# Nanobody mutations against a helix-turn-helix protein

The target was a helix-turn-helix type 11 domain-containing protein from Veillonellaceae, possibly just one domain of it.

Target sequence: MIADLLKNLNAIGRENSVSRKTLTGLTGLSDRRLRETIESERRAGELICSHMDPGGGYYLPETSLELRAYVNEQRSRIQSQILALAPLERALNGGM

Starting nanobody (VHH): EVQLVESGGGLVQAGGSLRLSCVASGISSEFLVYAWYRQPPGNERDWVATIVGEDEFFADSVKGRFTVSRDNAKNTLYLQMNSLEPEDTATYYCWDVLRQIWGQGTLVTVSS

Modelled complex:
């Protein structure tokens, strides 16, 4: 569904990303449903990448190197979130 | 260069049916992402439907009444409109999403 739309829009590579507004406008999906649909398609194995830079959007990776770069970005964000939880977890274990 | 020409509009009674055509001039195997929009008199252009590969999307206001199809041999996109209502009165446009090309529009008037 969304992966097929990206493919048919030639959204191959980060520089050819398709905006969230374009995707919602062509599908009638709300922002929330678009995110949920993309998450579902990713879990099913679709290689949907995204970025939040100005002019940001969704794309399919052009090369395995580009896919690796996207995955490394996402893992780094997850690691940062884990680190941000550490003080809260310590407060729980310290006998709040 | 691709040009889009809509046709099939006209006056129809409420409850009636009408089929619009959008013919792409020029050689293209890329009827991959096309959309129908409509502009009611004095209003903004509203999205109606999108066809992409085997997937179809419809605005809530037309779900169950409108269908889309294409004939690649004729480079033609179709919008089948059934159970028409006066609020469906509008100029209907087809849109080639990849090439960002609009057709000239075809007027549909639904009388009560």
């Amino acid at each position: 569904m969304i992966a097929d739309l990206l493919k048919n829009l030639n959204a191959i590579g980060r520089e050819n990303s398709v905006s969230r507004k374009t995707l919602t406008g062509l599908t009638g999906l709300s922002d929330r449903r678009l995110r949920e649909t993309i998450e579902s398609e990713r879990r099913a194995g679709e290689l949907i990448c995204s970025h939040m830079d100005p002019g940001g959007g969704y794309y399919l990776p052009e090369t395995s190197l580009e896919l690796r770069a996207y995955v490394n970005e996402q893992r780094s964000r997850i690691q940062s979130q884990i680190l941000a939880l550490a003080p809260l977890e310590r407060a729980l274990n310290g006998g709040m | 260069e691709v040009q889009l020409v809509e046709s099939g509009g006209g006056l129809v009674q409420a409850g009636g049916s009408l089929r619009l055509s959008c013919v792409a001039s020029g050689i293209s195997s890329e009827f991959l992402v096309y959309a129908w929009y409509r502009q009611p008199p004095g209003n903004e252009r509203d999205w109606v439907a999108t066809i992409v590969g085997e997937d179809e999307f419809f605005a809530d206001s037309v779900k169950g009444r409108f269908t889309v199809s294409r004939d690649n041999a004729k480079n033609t996109l179709y919008l089948q409109m059934n159970s028409l209502e006066p609020e469906d009165t509008a100029t209907y446009y087809c849109w080639d999403v990849l090439r960002q090309i609009w057709g000239q529009g075809t007027l549909v008037t639904v009388s009560s």

All structures and outcomes here were predicted by computation, and none was measured experimentally. Residues are numbered sequentially along each chain, without an antibody numbering scheme.

The site on the target comprised helical residues Asp4, Leu5, Asn8, Leu9, Gly25, Leu26 and Thr27, with loop residues Met1, Asn10 and Gly28. The nanobody met it with all three binding loops (CDRs) and with framework residue Trp47, which lay against target residues 26 to 28. Every mutation was made in the nanobody, on the best design so far, called the working design.

## p.Phe57Met

Phe57, in CDR2, packed against the target's Met1 and Thr27. Methionine scored far below it, and the complex could not be modelled with confidence. A flexible chain may have been a poor substitute for a broad, rigid ring.

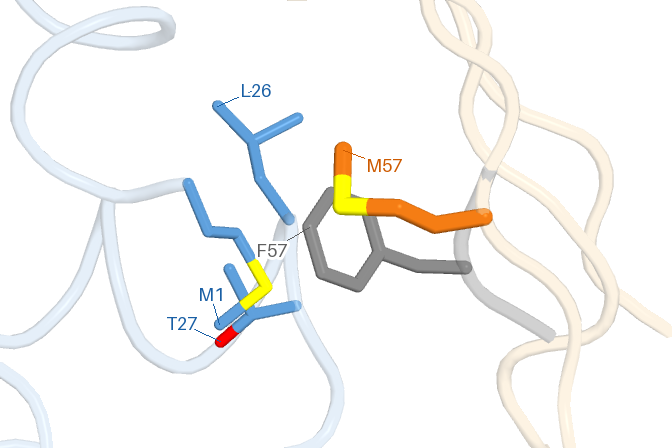
The p.Phe57Met site with target Met1, Leu26 and Thr27, showing the old side chain in gray, the new in orange and target residues in blue. The close-ups each come from a single predicted structure, whose polar contacts are dashed; a bond that most other predictions lack is treated as absent in the text.

## p.Thr50Ile

Thr50, also in CDR2, rested on target Leu26 and hydrogen-bonded to its backbone. The calculation strongly disfavored isoleucine and gave no reliable pose. Isoleucine keeps threonine's branching but is larger and lacks the hydroxyl, so it probably sacrificed the hydrogen bond.

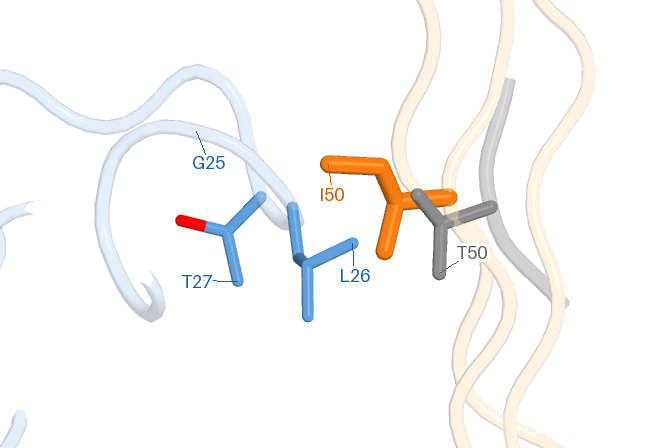
The p.Thr50Ile variant overlaid on the earlier pose, with target Gly25, Leu26 and Thr27.

## p.Leu32Phe

Leu32, in CDR1, only grazed target Asn8. With phenylalanine, predicted binding was weaker and the pose uncertain. A large hydrophobic ring may have had little to gain beside a polar amide.

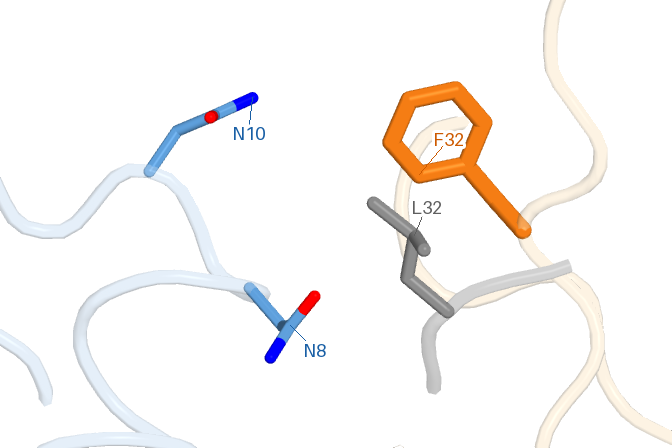
The p.Leu32Phe variant superimposed on the earlier pose, near target Asn8 and Asn10.

## p.Leu98Glu

In CDR3, Leu98 lay against target Leu9 and Asn10. Glutamate brought a predicted loss, without a dependable pose. A carboxylate pays to shed its water, and a leucine neighbor would offer little in return.

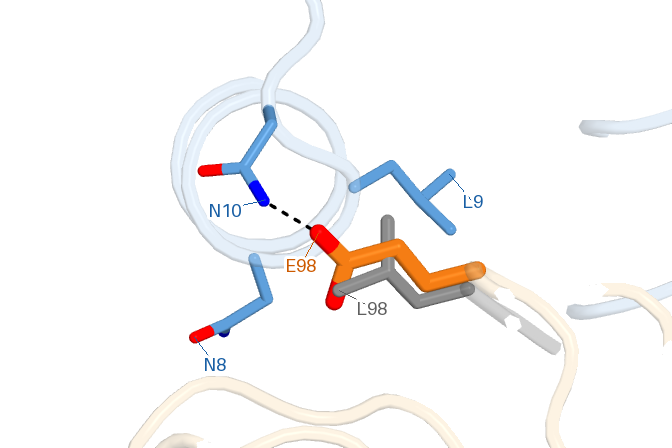
The p.Leu98Glu site with target Asn8, Leu9 and Asn10.

## p.Leu32Ile

This variant swapped Leu32, at the fringe of target Asn8, for its isomer. It was inferior by the score, and its placement was unresolved. So faint an original contact did not explain the loss.

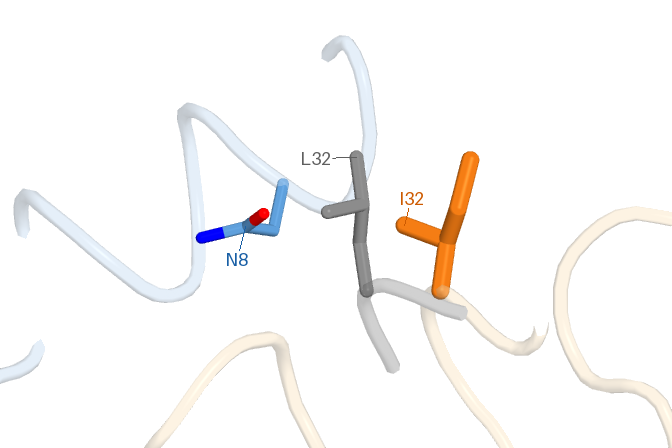
The p.Leu32Ile site beside target Asn8.

## p.Thr50Lys

Lysine replaced the threonine that gripped target Leu26 and its backbone. The predicted loss was large, and no trustworthy pose emerged. Lysine can donate hydrogen bonds, but its charged tip probably reached too far for this close contact.

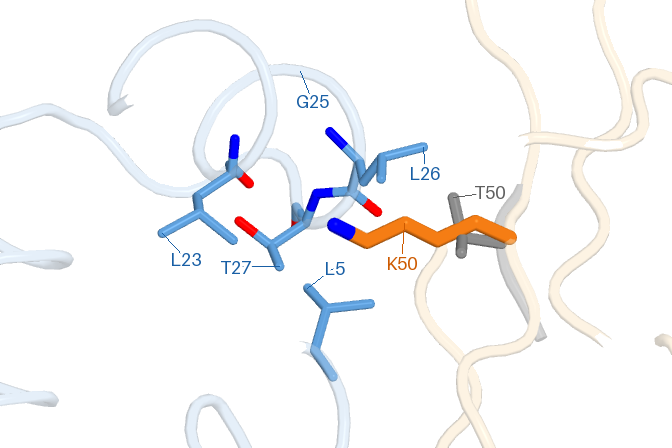
The p.Thr50Lys variant overlaid on the earlier pose, with target Leu5, Leu23 and Gly25 to Thr27.

## p.Leu32Asn

Leu32, with its marginal contact to target Asn8, became asparagine. The calculation favored this variant, which became the working design. Asn32 still only brushed Asn8, so no new contact accounted for the gain. A small polar residue may suit this edge better than hydrophobic leucine, isoleucine or phenylalanine.

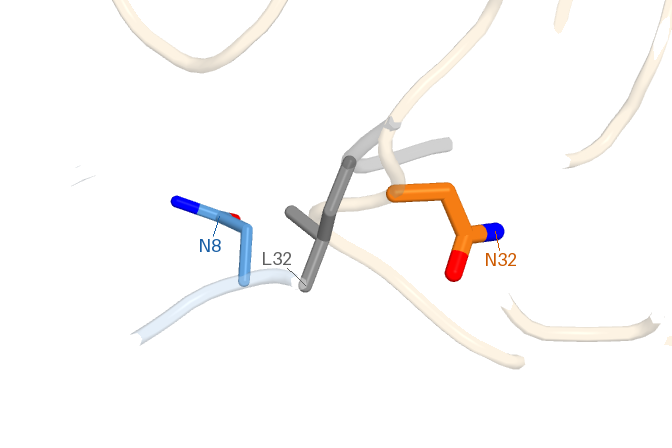
The p.Leu32Asn site next to target Asn8.

## p.Val97Ile

Val97, in CDR3, packed on the target's Leu9 and Leu26. Isoleucine scored far below the working design and left the pose in doubt. The hydrophobic chemistry was preserved, suggesting that the extra carbon fitted poorly against these leucines.

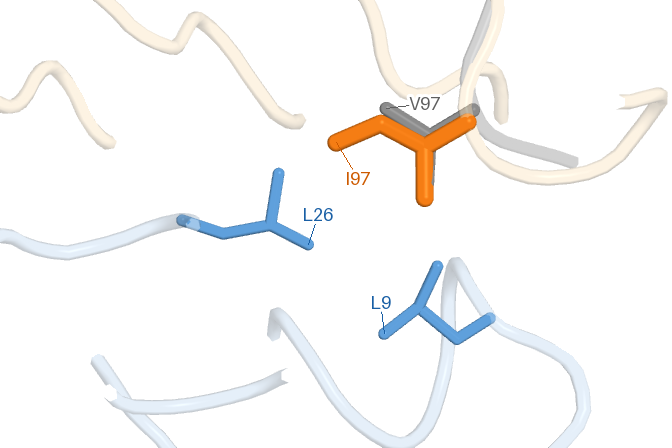
The p.Val97Ile variant superimposed on the earlier pose, with target Leu9 and Leu26.

## p.Asp55Leu

In the working design, CDR2 residue Asp55 touched target Met1 and hydrogen-bonded to its backbone, but also sat near the like charge of Asp4. Leucine produced a large predicted gain and was carried forward.

Leu55 packed on target Asp4, Leu5 and Asn8, and the pose shifted. Nanobody Tyr34 and Val52 reached Leu9, Tyr37 hydrogen-bonded to the Gly25 backbone, and Val33 lost Leu5, Asn8 and Leu9. Relief of charge repulsion, together with the new packing, plausibly outweighed the lost bond to Met1.

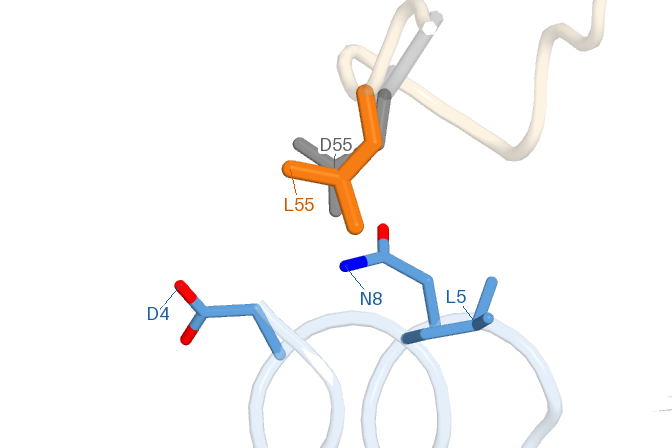
The p.Asp55Leu site with target Asp4, Leu5 and Asn8, the old binder overlaid on the new pose.

## p.Gly53Glu

Gly53, in CDR2, made only glancing contact with target Asn8. Predicted binding was much weaker with glutamate, and no pose was convincing. An acid next to the nanobody's own Glu54, on a loop facing target Asp4, may have been unwelcome.

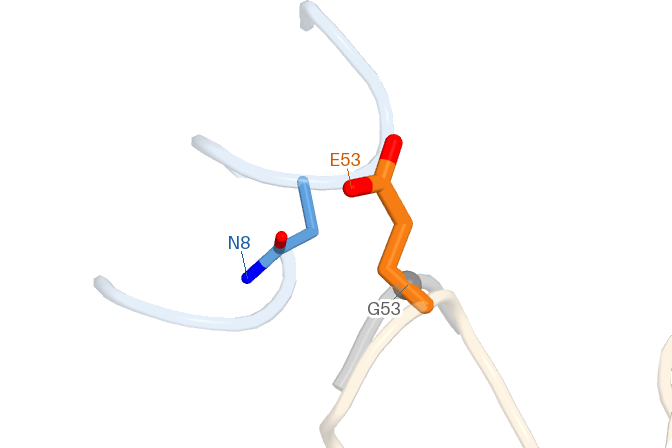
The p.Gly53Glu site near target Asn8.

## p.Gly53Phe

The same glycine, just within reach of target Asn8, became phenylalanine. This variant was far inferior by the score and could not be placed reliably. A rigid hydrophobic ring was perhaps hard to accommodate beside the amide.

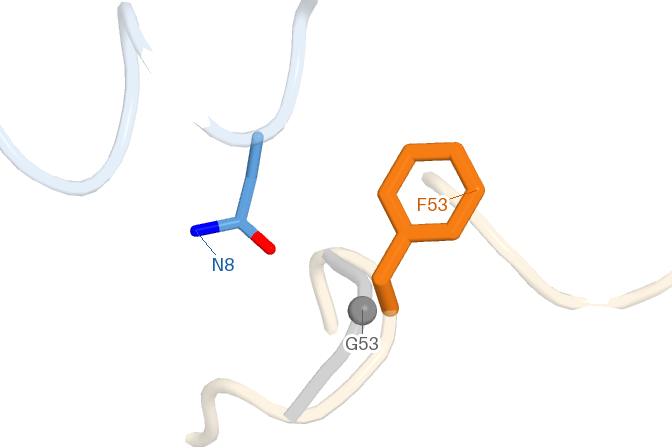
The p.Gly53Phe site beside target Asn8.

## p.Leu55Tyr

Tyrosine replaced Leu55, which contacted target Asp4, Leu5 and Asn8. The two scored about level, so leucine stayed.

Tyr55 packed on Met1 and Asp4 and hydrogen-bonded to Asp4. As the pose shifted, nanobody Val33 regained Asn8 and Leu9, but Glu54 approached the like-charged Asp4. The Tyr34 and Val52 contacts with Leu9 disappeared, as did the Tyr37 bond to Gly25. Gains and losses apparently cancelled, leaving two uncharged residues as comparable options.

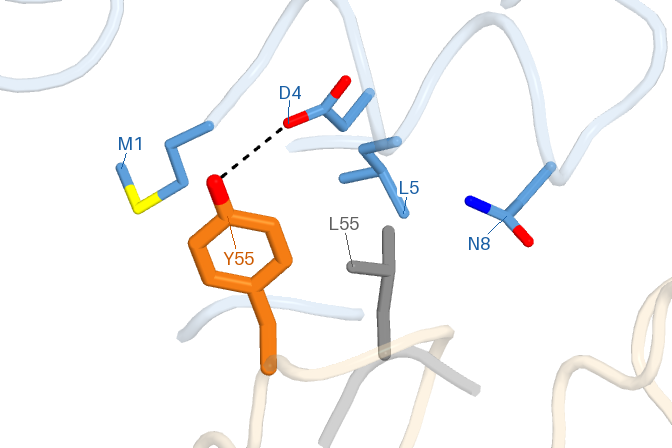
The p.Leu55Tyr site with target Met1, Asp4, Leu5 and Asn8.

## p.Thr50Arg

Arginine took the place of Thr50, the hydrogen-bonding partner of target Leu26. It was heavily disfavored by the calculation, with no credible pose. Like isoleucine and lysine, it is larger than threonine and has no hydroxyl, so size and hydrogen bonding could not be separated as causes.

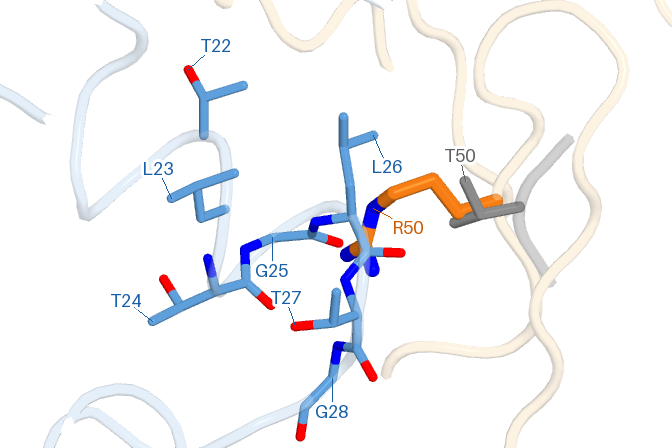
The p.Thr50Arg variant overlaid on the earlier pose, with target Thr22 to Gly28.

## p.Gly53Lys

Lysine was introduced at Gly53, which skimmed target Asn8. Predicted binding was essentially unchanged, and glycine was retained. Lys53 packed on Asn8 while nanobody Leu55 lost that contact, an apparently even trade. The position could therefore hold a long side chain, suggesting that charge or shape lay behind the glutamate and phenylalanine results.

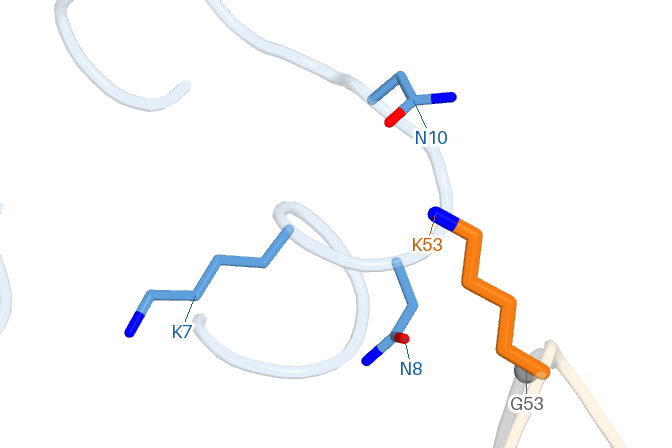
The p.Gly53Lys site with target Lys7, Asn8 and Asn10.

## p.Val52Ala

Val52, in CDR2, packed against target Leu5, Asn8 and Leu9. Alanine scored above it and entered the working design.

Ala52 kept only Asn8, and the pose moved. Nanobody Val33 recovered Asn8 and Leu9, and Phe57 picked up Thr27. Meanwhile Tyr34 lost Leu9, Tyr37 lost its bond to Gly25, and Leu55 lost Asn8. The smaller side chain may have let its neighbors settle better, although the contacts alone showed no obvious advantage.

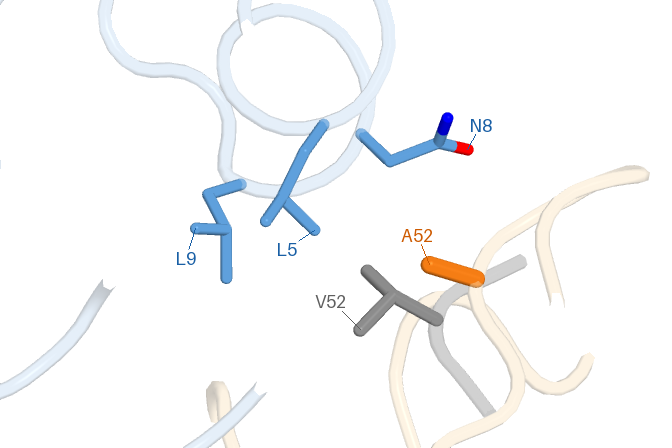
The p.Val52Ala site with target Leu5, Asn8 and Leu9.

## p.Val97Arg

By this stage Val97 packed only on target Leu26. With arginine, predicted binding was weaker. Arg97 lay on Leu9 instead, and nanobody Leu98 lost its own contact there. As with isoleucine, a larger residue seemed to fit less well than valine, here also bringing charge to a hydrophobic patch.

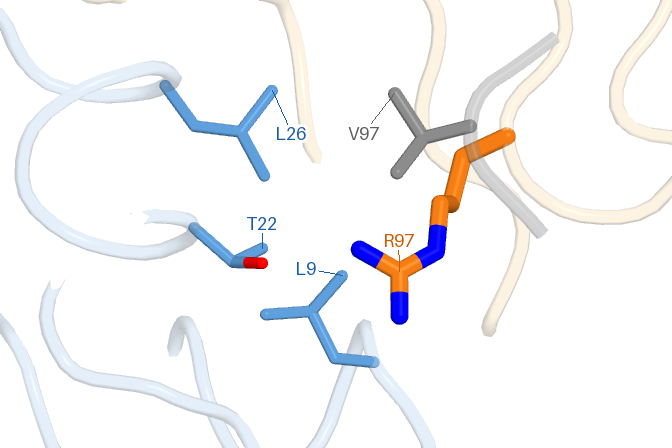
The p.Val97Arg site with target Leu9, Thr22 and Leu26.

## p.Phe57Met with Asn32, Ala52 and Leu55

Methionine was tried again at Phe57, which contacted target Met1 and Thr27 in the updated working design. The result was a large predicted loss.

Met57 kept Met1 but exchanged Thr27 for Leu5. Nanobody Val33 gained Leu26 and lost Asn8, while Leu98 lost Leu9. Tyr37 and Trp47 formed hydrogen bonds to the backbones of Gly25 and Leu26, respectively. These additions evidently did not compensate, pointing again to the value of the ring.

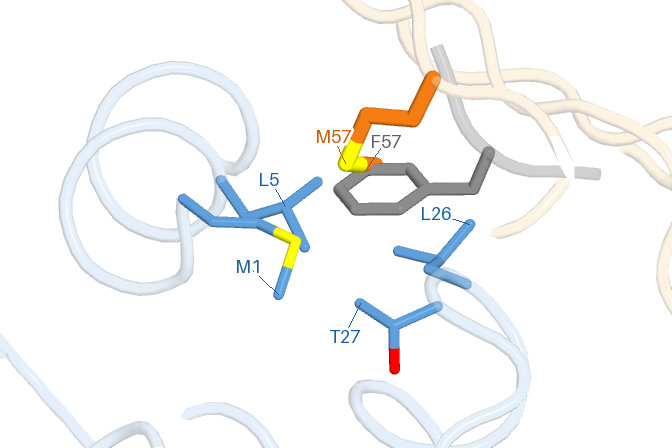
The p.Phe57Met site with target Met1, Leu5, Leu26 and Thr27.

## The final design

The best design combined p.Leu32Asn, p.Asp55Leu and p.Val52Ala. It scored far above the starting nanobody, and its interface was predicted with confidence.

Final sequence: EVQLVESGGGLVQAGGSLRLSCVASGISSEFNVYAWYRQPPGNERDWVATIAGELEFFADSVKGRFTVSRDNAKNTLYLQMNSLEPEDTATYYCWDVLRQIWGQGTLVTVSS

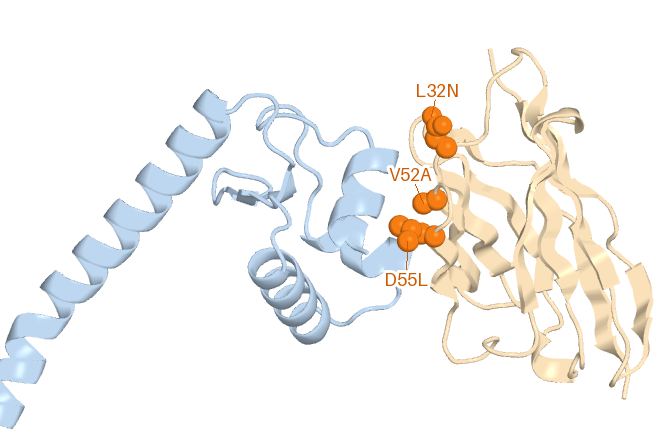
The final complex, with the target in pale blue, the nanobody in pale orange and side chains differing from the start as orange spheres.

## What this target wants from a binder

The predictions favored compact hydrophobic packing on the target's leucines, with nanobody Val97 on Leu26 and Leu98 on Leu9. They also favored small, hydroxyl-bearing Thr50 at the Leu26 backbone and aromatic Phe57 across Met1 and Thr27. Trp47, on target residues 26 to 28, and Val33, on Asn8 and Leu9, also carried the modelled interface but were never mutated.

Near target Asp4, the calculation preferred an uncharged residue at nanobody position 55, with leucine and tyrosine about equal. Around target Asn8, it favored small alanine at 52, polar asparagine at 32, and glycine or lysine at 53.

The predictions argued against larger residues at nanobody positions 50 and 97, methionine at 57, acids at 53, 55 and 98, hydrophobic residues at 32, and phenylalanine at 53.